# Worked Problems in Nanobody Design Against Peptidase M15A

The target is the bacterial protein Peptidase M15A, and the binder is a nanobody.

Target sequence: MNLSLNFSTDELETSQTAIRAGRPNKIPTHLLPNAKHLAQTILQPLRDYVMRPVFVTSGFRSGWLNRKVGGSPASAHVLALAADLVVTGMTPMQVCDLIDRIDLPYDQLIYEFGRWTHVSAAEPGKVPRRQKLTIGWRGNEVVTLAGFVPIIDGVIV

Starting nanobody sequence: EVKLVESGGGLVQPGGSLRLSCAASGSIFSDGLTGWYRQTPGKQRDLVADIIGSSITYYGDSVKGRFTISRDNTKNTVYLQMNSLKPEDTAVYYCYGINASKVLYWGQGTQVTVSS

Computed backbone of the complex, before any changes:
């Protein structure tokens, strides 16, 4: 099912864990409005702006899949409202800065480990928080900081 | 419980090759970030290579072109093919992974020694 010009349910549903488990990871009908909202208000406008491939490395996670990969029960991925993404030819920091600068309506925007951008939308009709975070490690611990903080080799500097 | 088990280390001459393997118990490697660090005594860990999902790779500058990271999605295993080995590649190599809740897991390490 197409959610926008360049994004489909298949892209948001793709999971190697689901394939190996032989179990489906499909966005249920009641969450399709969420997936459409994420794609149309954030993913597609980003894709239109950069005019290059936007790869979703993790999108929707069904409840069983989220538990299997060790995800939080409160994850926006479970609601089809979040995507982890990489943009061809851009660093994840550049992607975070761009999403914020062109004023896309993100709920959370997270620079993770220097390797990808996590973006979520608020539920349709709700006011987004526009929360900016960095997740990386410092010493042997994973830390979360406000804003976008430089990361080198996974380590917050 | 997630356990990461490295294998394939050993002693090799300069210019030689080794292939490291990292097998996970549990499902940590499926769609997340996994890879390899290395450490020599008294120094900080050095990122060697990592991979997101099945195809998005990164390599440290000192190993680029000589090392290849890959994932076997059917075996929950990540490989590091190390070619053209140099004495400065001598280190303990640690497999690592990050799950969807951003919990970091380390393996026990496997020694690689490059010496004539």
């Amino acid at each position: 099912m197409n959610l926008s010009l360049n994004f489909s349910t298949d892209e948001l549903e793709t999971s190697q864990t689901a394939i190996r488990a032989g179990r489906p990871n499909k966005i249920p009908t009641h969450l399709l409005p969420n997936a459409k909202h994420l794609a149309q208000t954030i993913l597609q406008p980003l894709r239109d702006y950069v005019m290059r491939p936007v790869f979703v490395t993790s999108g929707f996670r069904s409840g069983w899949l989220n538990r299997k990969v060790g995800g939080s029960p409160a994850s926006a991925h479970v609601l089809a409202l979040a995507a982890d993404l990489v943009v061809t030819g851009m660093t994840p920091m550049q992607v975070c800065d761009l999403i914020d600068r062109i004023d896309l309506p993100y709920d959370q925007l997270i620079y993770e480990f220097g390797r990808w951008t996590h973006v979520s939308a608020a539920e349709p009709g709700k006011v987004p928080r526009r929360q900016k975070l960095t997740i990386g490690w410092r010493g042997n611990e994973v830390v979360t900081l406000a804003g976008f903080v430089p990361i080198i080799d996974g380590v917050i500097v | 419980e997630v356990k990461l088990v490295e294998s394939g280390g050993g002693l090799v001459q300069p210019g030689g090759s080794l292939r490291l393997s990292c097998a996970a118990s549990g499902s940590i490697f499926s769609d997340g970030l996994t890879g390899w660090y290395r450490q020599t005594p008294g120094k900080q860990r050095d990122l060697v290579a990592d991979i997101i999902g099945s195809s998005i790779t990164y390599y440290g500058d000192s190993v680029k072109g000589r090392f290849t990271i890959s994932r076997d999605n059917t075996k929950n295993t990540v490989y590091l093919q190390m070619n053209s080995l140099k004495p400065e590649d001598t280190a303990v190599y640690y497999c690592y992974g990050i799950n969807a809740s951003k919990v970091l897991y380390w393996g026990q390490g496997t020694q690689v020694t490059v010496s004539s």

Every structure and binding outcome described here is computed; nothing has been measured.

## K102R

Problem: Lys102 lies in the nanobody's third binding loop, CDR3. It forms a salt bridge with target Glu112 and rests against target Phe113 and Ile135. The replacement is arginine. Report the expected binding outcome of K102R relative to the running best, which here is the starting design.

Solution: Binding is likely comparable to the running best, which stays unchanged. Arg102 keeps the salt bridge and both neighbouring contacts. The probable reason is that arginine carries the same positive charge to the acidic Glu112.

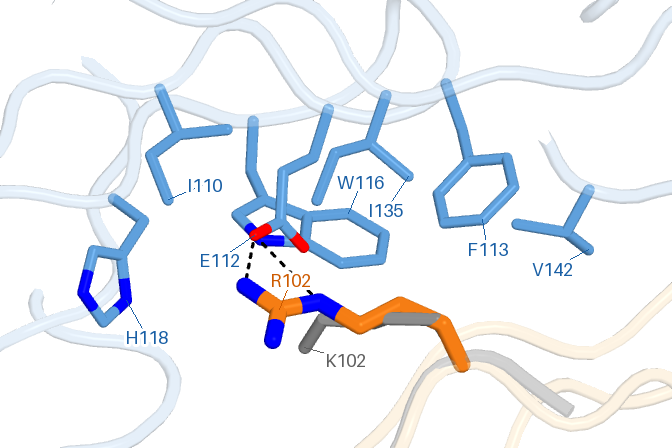
K102R, with the old side chain in gray, the new one in orange and target residues, including Glu112, Phe113 and Ile135, in blue. Dashes in these pictures mark polar contacts in a single prediction; a bond that most other predictions lack is treated as absent in the text.

## I98R

Problem: Ile98, also in CDR3, sits against target Phe113 and Trp137. The replacement is arginine. What does I98R do to the predicted strength of the complex?

Solution: It weakens it greatly, by prediction, and the mutant is set aside. The model gives no reliable placement for Arg98, so there are no new contacts to read. A likely cause is that a charged side chain suits these two aromatic residues poorly where a greasy one sat before.

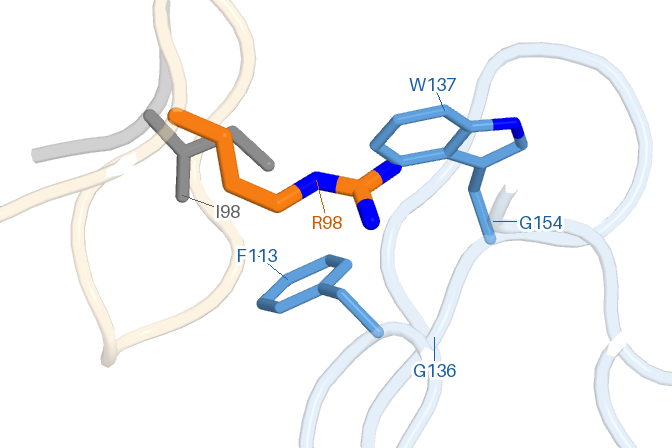
I98R laid onto the earlier design's pose, with target Phe113 and Trp137 among the residues drawn.

## I52L + I98L

Problem: Ile52, in the second loop (CDR2), contacts target Thr57, Arg115 and Trp116. Ile98 contacts target Phe113 and Trp137. Both become leucine. Does I52L + I98L weaken predicted binding?

Solution: No, predicted binding looks about the same, and the running best stands. Leu52 keeps Thr57 and Trp116 but gives up Arg115, while Leu98 keeps both aromatic partners. Elsewhere, binder Lys102 loses its contact with target Ile135. The tolerance plausibly reflects one greasy side chain standing in for another of equal size, though the pair does not show what either replacement does alone.

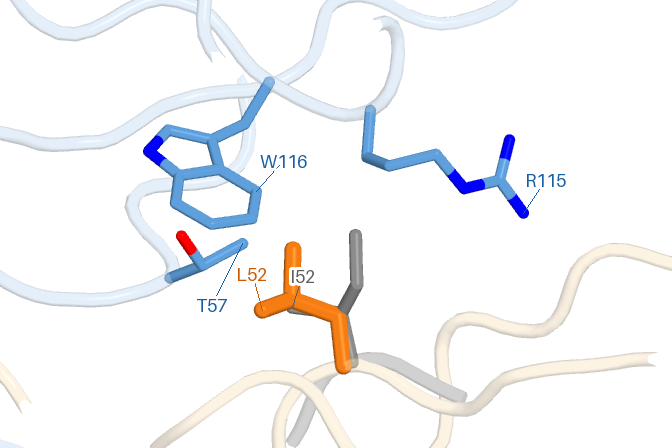
I52L from this mutant, with target Thr57, Arg115 and Trp116.

## S27G + N99D

Problem: Ser27, in the first loop (CDR1), rests against target Lys68. Asn99, in CDR3, only grazes target Val69 and Gly70. The replacements are glycine at 27 and aspartate at 99. Is S27G + N99D an upgrade over the running best for predicted binding?

Solution: No, it is a sideways move in the predictions, and the running best is kept. Gly27 loses the Lys68 contact, but its backbone now hydrogen-bonds to target Thr17. Asp99 makes the same marginal contacts as before. A small loss offset by a small gain would fit this result, as would two positions that matter little.

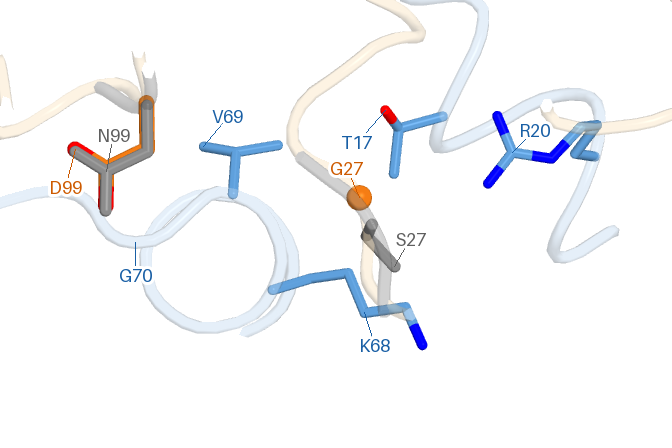
S27G and N99D, with target Thr17, Lys68, Val69 and Gly70 among the residues drawn.

## G53P

Problem: Gly53 lies in CDR2 and has no lasting contact with the target. The replacement is proline. In what direction, if any, would G53P move predicted binding to the target?

Solution: Upward. The mutant is predicted to bind better and becomes the running best, so Pro53 is carried forward. Yet Pro53 does no more than brush target Thr57. Around it, binder Asp31 gains contact with target Val69 but loses its contact with Ser15 and its hydrogen bond to the backbone of Gln16, and binder Ile52 loses Thr57. These contacts do not explain the gain. Proline is stiffer than glycine, so a steadier loop is one possibility.

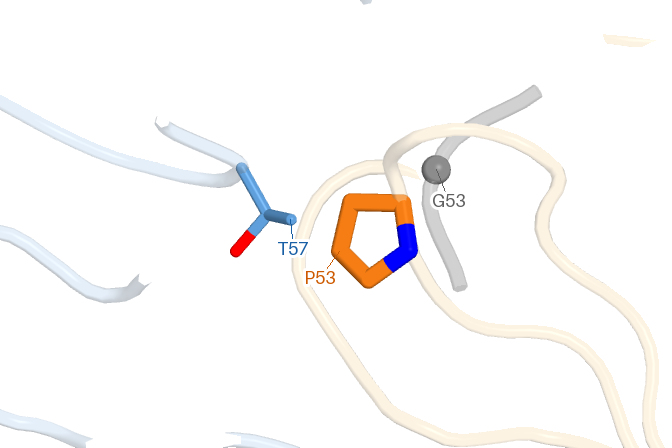
G53P, with target Thr57.

## K102H

Problem: In the new running best, Lys102 still forms its salt bridge with target Glu112 and touches target Phe113 and Ile135. The replacement is histidine. Report the expected binding outcome of K102H relative to the running best.

Solution: It is likely comparable, so Lys102 stays. His102 replaces the salt bridge with a hydrogen bond to Glu112 and keeps the other two contacts, while binder Ser30 loses a hydrogen bond to target Arg20. As with arginine, the replacement can still make a polar link to Glu112, which may be why it is tolerated.

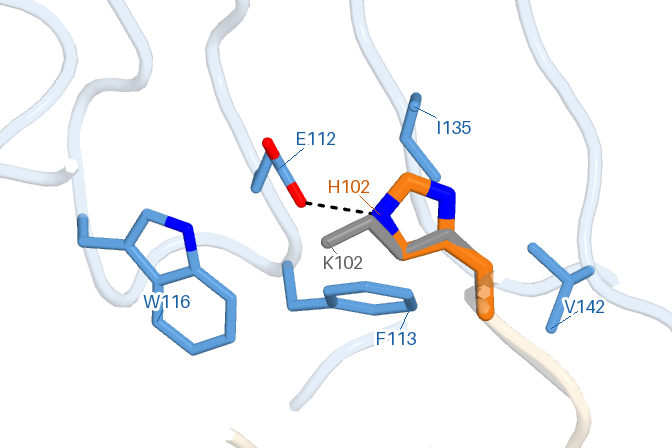
K102H, with target Glu112, Phe113 and Ile135 among the residues drawn.

## Y96L + K102W

Problem: Tyr96, in CDR3, lies against target Trp137. Lys102 pairs with target Glu112 and touches Phe113 and Ile135. The replacements are leucine at 96 and tryptophan at 102. What does Y96L + K102W do to the predicted strength of the complex?

Solution: It weakens it severely, according to the model, and neither replacement is kept. Neither new side chain is placed reliably. Trp102 has no positive charge to offer Glu112, and Leu96 is not aromatic; either loss could contribute, and this mutant cannot separate them.

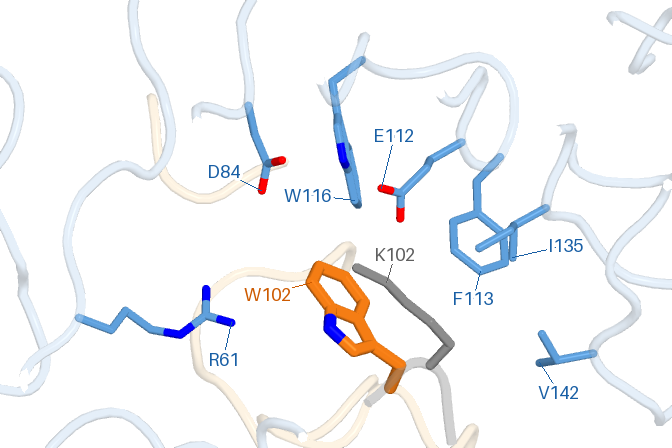
K102W laid onto the earlier design's pose, with target Glu112, Phe113 and Ile135 among the residues drawn.

## D31N + I56L

Problem: Asp31, in CDR1, hydrogen-bonds to target Thr17 and touches target Val69. Ile56, in CDR2, rests against target Val86. The replacements are asparagine at 31 and leucine at 56. Does D31N + I56L weaken predicted binding?

Solution: Yes, it does, and the running best is unchanged. Asn31 holds its hydrogen bond and both neighbours, but Leu56 leaves Val86 and merely grazes target Arg115. Further off, binder Leu33 loses Arg115, Tyr37 loses its hydrogen bond to the backbone of Asp153, and Arg45 loses one to Asn140. Binder Asp61 also comes near target Asp153, a pairing of like charges. Binder Leu47 and Trp106 gain contacts with target Gly154 and Trp137, apparently not enough to compensate. The losses fit the outcome, but the blame cannot be divided between the two replacements.

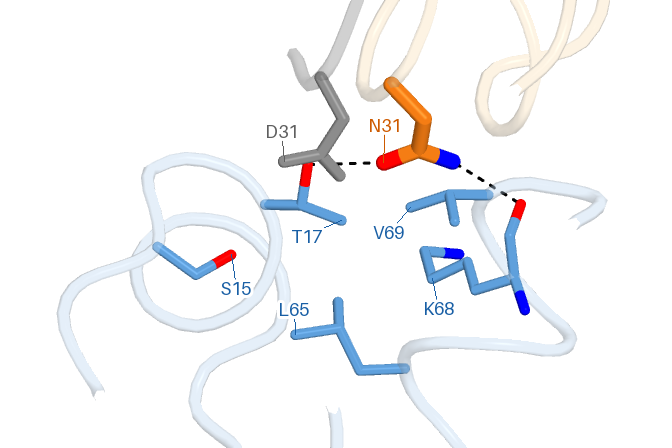
D31N, with target Ser15, Thr17 and Val69 among the residues drawn.

## L104R

Problem: Leu104, near the end of CDR3, sits against target Trp137. The replacement is arginine. Is L104R an upgrade over the running best for predicted binding?

Solution: No, it is a steep predicted downgrade, and Leu104 stays. Arg104 has no dependable position in the model. The probable trouble is again a positive charge replacing a greasy side chain beside an aromatic residue.

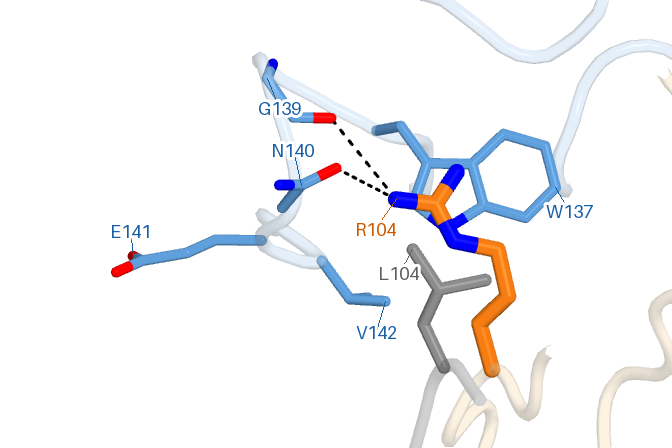
L104R, with target Trp137 and Asn140 among the residues drawn.

## Y58F

Problem: Tyr58, in CDR2, lies against target Arg115. The replacement is phenylalanine, which removes only the hydroxyl group. In what direction, if any, would Y58F move predicted binding to the target?

Solution: No direction; it is predicted to stay put, and Tyr58 is retained. Phe58 keeps the contact with Arg115. The hydroxyl makes no modelled hydrogen bond to the target, so its removal probably costs little.

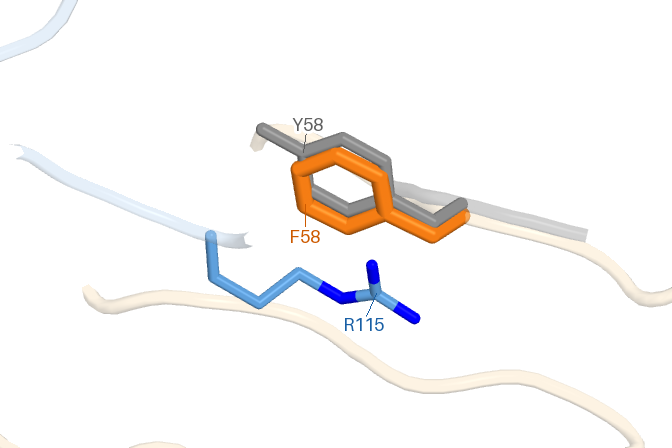
Y58F, with target Arg115.

## D50Y + I98H

Problem: Asp50, in CDR2, forms a salt bridge with target Arg115. Ile98 touches target Phe113 and Trp137. The replacements are tyrosine at 50 and histidine at 98. Report the expected binding outcome of D50Y + I98H relative to the running best.

Solution: Binding is likely impaired, and badly so; the running best stands. No trustworthy contacts are modelled for either new residue. Tyr50 lacks the negative charge that answers Arg115, and His98 is more polar than isoleucine. Both changes look unfavourable, but their shares are unknown.

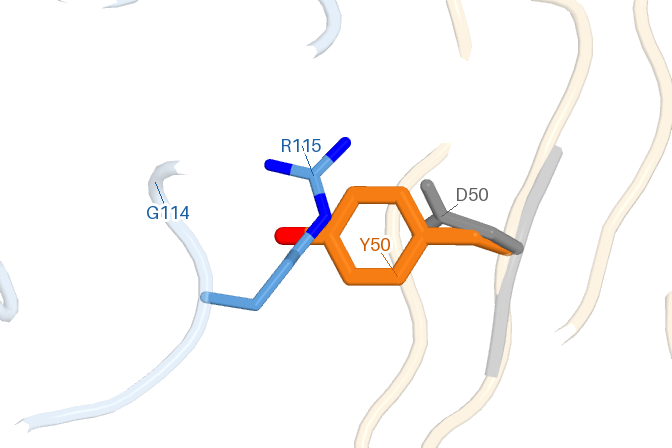
D50Y laid onto the earlier design's pose, with target Gly114 and Arg115.

## S30L + I52D

Problem: Ser30, in CDR1, touches target Gln16 and hydrogen-bonds to target Thr17 and Arg20. Ile52 touches target Arg115 and Trp116. The replacements are leucine at 30 and aspartate at 52. What does S30L + I52D do to the predicted strength of the complex?

Solution: It weakens it drastically in the predictions, and both replacements are dropped. Neither new side chain can be placed with confidence. Leu30 cannot make the side-chain hydrogen bonds open to serine, and Asp52 brings charge to a spot beside Trp116 that a greasy residue filled. Which matters more is not shown.

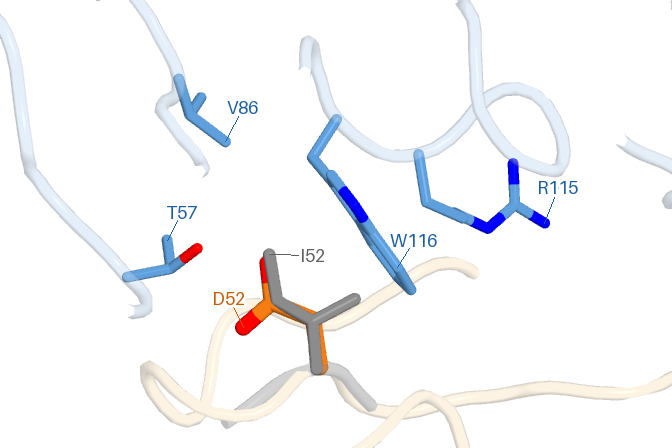
I52D laid onto the earlier design's pose, with target Thr57, Arg115 and Trp116 among the residues drawn.

## S30E + L104Y

Problem: Ser30 has the same partners as in the previous problem, target Gln16, Thr17 and Arg20. Leu104 rests against target Trp137. The replacements are glutamate at 30 and tyrosine at 104. Does S30E + L104Y weaken predicted binding?

Solution: Yes, it does, by a wide margin, and the running best is kept. The model again offers no reliable contacts. Glu30 and Tyr104 are both larger than the residues they replace, so crowding is possible, but the contacts cannot confirm it or say which replacement is at fault.

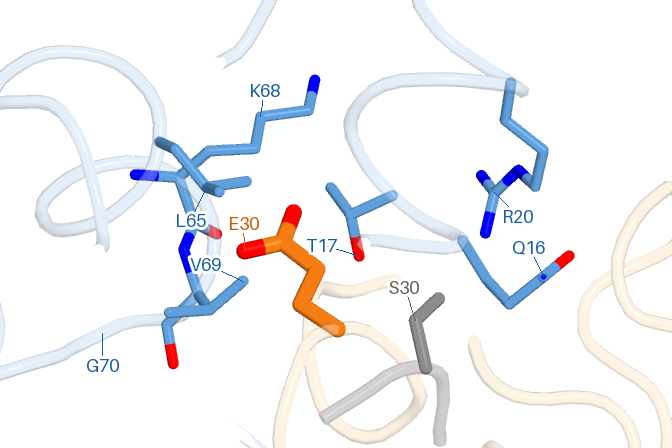
S30E laid onto the earlier design's pose, with target Gln16, Thr17 and Arg20 among the residues drawn.

## I52L

Problem: Ile52 touches target Arg115 and Trp116. Leucine returns here, this time alone and beside Pro53. Is I52L an upgrade over the running best for predicted binding?

Solution: No, it is a predicted downgrade, so Ile52 stays. Leu52 keeps Arg115 but loses Trp116. In the earlier double mutant, built on Gly53, leucine kept Trp116 and binding held level. Losing a greasy contact with that aromatic residue is therefore a reasonable explanation, though the two backgrounds differ.

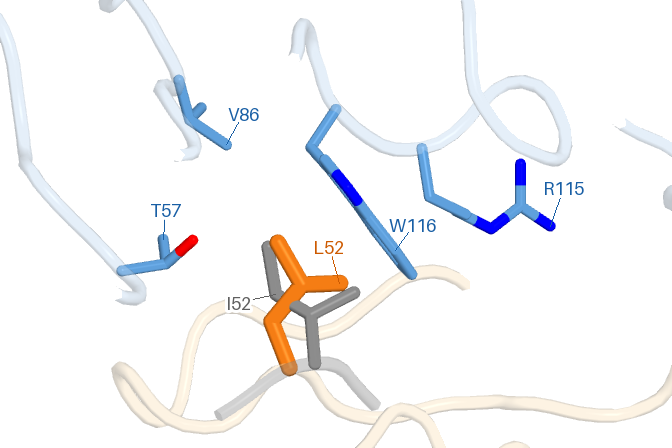
I52L, with target Thr57, Arg115 and Trp116 among the residues drawn.

## Y96F + I98K

Problem: Tyr96 lies against target Trp137, and Ile98 against target Phe113 and Trp137. The replacements are phenylalanine at 96 and lysine at 98. In what direction, if any, would Y96F + I98K move predicted binding to the target?

Solution: Downward, and far. The running best is unchanged, and neither new residue has a credible placement. Lys98 puts a positive charge where I98R alone also fares very poorly, so it is the likelier culprit. The effect of Y96F remains unknown.

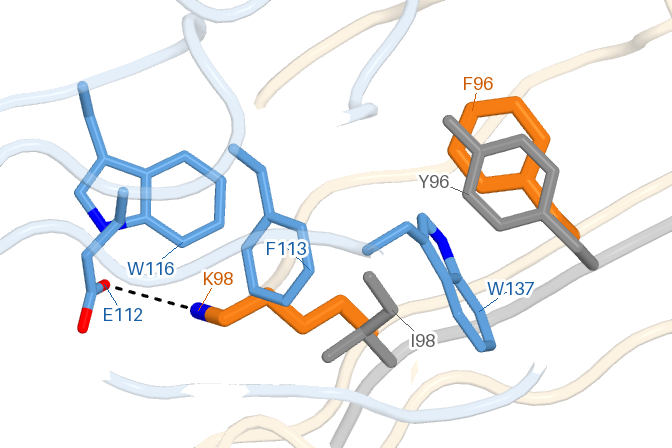
Y96F and I98K, with target Phe113 and Trp137 among the residues drawn.

## S27I + Y58T

Problem: Ser27 rests against target Lys68, and Tyr58 against target Arg115. The replacements are isoleucine at 27 and threonine at 58. Report the expected binding outcome of S27I + Y58T relative to the running best.

Solution: Binding is likely improved. This mutant becomes the running best, carrying Ile27 and Thr58 alongside Pro53. Ile27 has no lasting target contact, whereas Thr58 stays against Arg115 and adds a hydrogen bond to it. That new bond may help, but the two replacements are never tested apart.

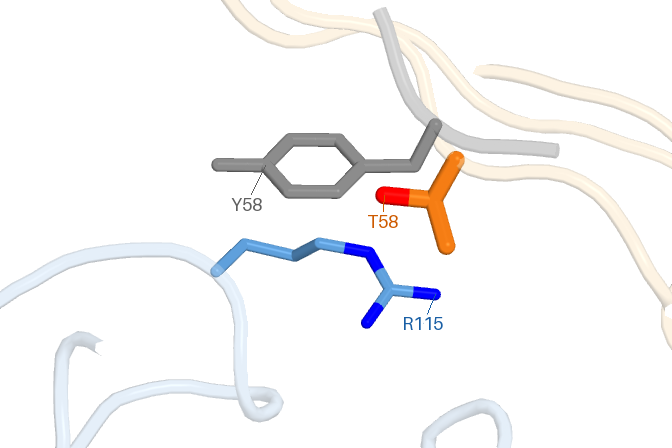
Y58T, with target Arg115.

## S54Y

Problem: Ser54, in CDR2, just grazes target Thr57 and Val86. The replacement is tyrosine. What does S54Y do to the predicted strength of the complex?

Solution: It strengthens it, by prediction, and Tyr54 joins the running best. The new side chain rests against target Phe55 and Thr57, and binder Pro53 now makes firm contact with Thr57 too. Binder Asp31 regains hydrogen bonds to target Ser15 and the backbone of Gln16, while losing Val69. A larger aromatic side chain probably covers more of this surface than serine can.

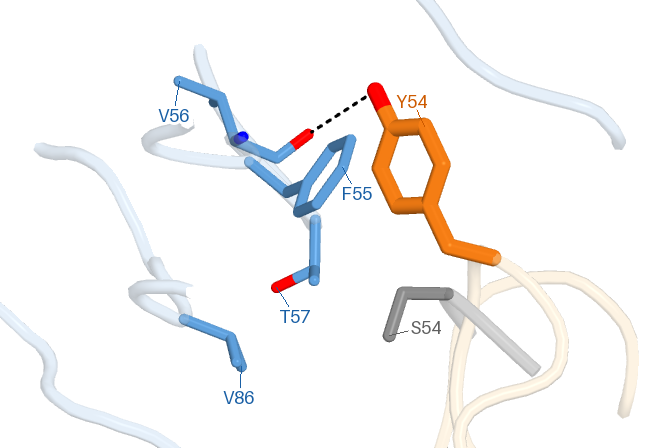
S54Y, with target Phe55, Thr57 and Val86 among the residues drawn.

## The Final Design

The overall best is the last mutant, which carries S27I, G53P, S54Y and Y58T. It is predicted to bind far better than the starting design.

Final nanobody sequence: EVKLVESGGGLVQPGGSLRLSCAASGIIFSDGLTGWYRQTPGKQRDLVADIIPYSITTYGDSVKGRFTISRDNTKNTVYLQMNSLKPEDTAVYYCYGINASKVLYWGQGTQVTVSS

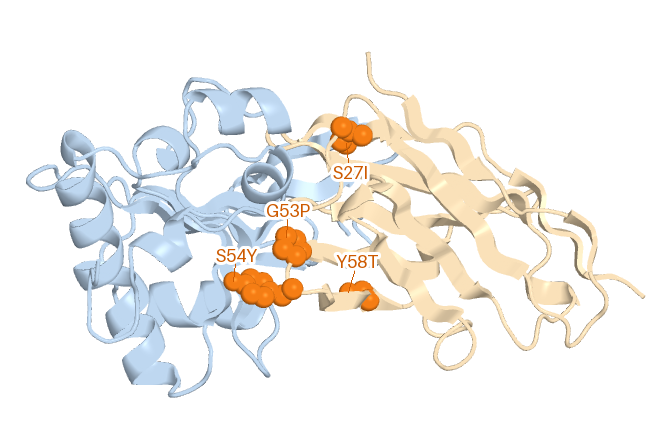
The whole final complex, with the target pale blue, the binder pale orange and the side chains that differ from the start shown as orange spheres.

## What This Target Wants from a Binder

The predictions favor a greasy CDR3 surface against target Phe113 and Trp137. Position 98 accepts leucine in a pair, but arginine alone is very damaging, and the mutants with lysine or histidine there also fail. Position 104 favors leucine over arginine; tyrosine fails only in company. Tyr96 shares the Trp137 contact, but no replacement there is tested alone.

Beside this patch, position 102 wants a partner for target Glu112. Lysine, arginine and histidine are all predicted to serve, while tryptophan appears only in a failed pair. Asp50 offers the matching negative charge to target Arg115, and keeping it looks prudent, though its one replacement is also paired.

In CDR2, isoleucine is the safest modelled choice at 52, facing target Arg115 and Trp116. Proline at 53 and tyrosine at 54 each improve the prediction when added alone, and tyrosine extends contact over target Phe55 and Thr57. Threonine at 58 can hydrogen-bond to Arg115, but its benefit is entangled with isoleucine at 27.

In CDR1, small, polar Ser30 and acidic Asp31 suit target Ser15, Gln16 and Thr17. Their replacements fare poorly, always in pairs, so this advice is tentative. Above all, the predictions advise against placing charge where the binder meets target Trp137.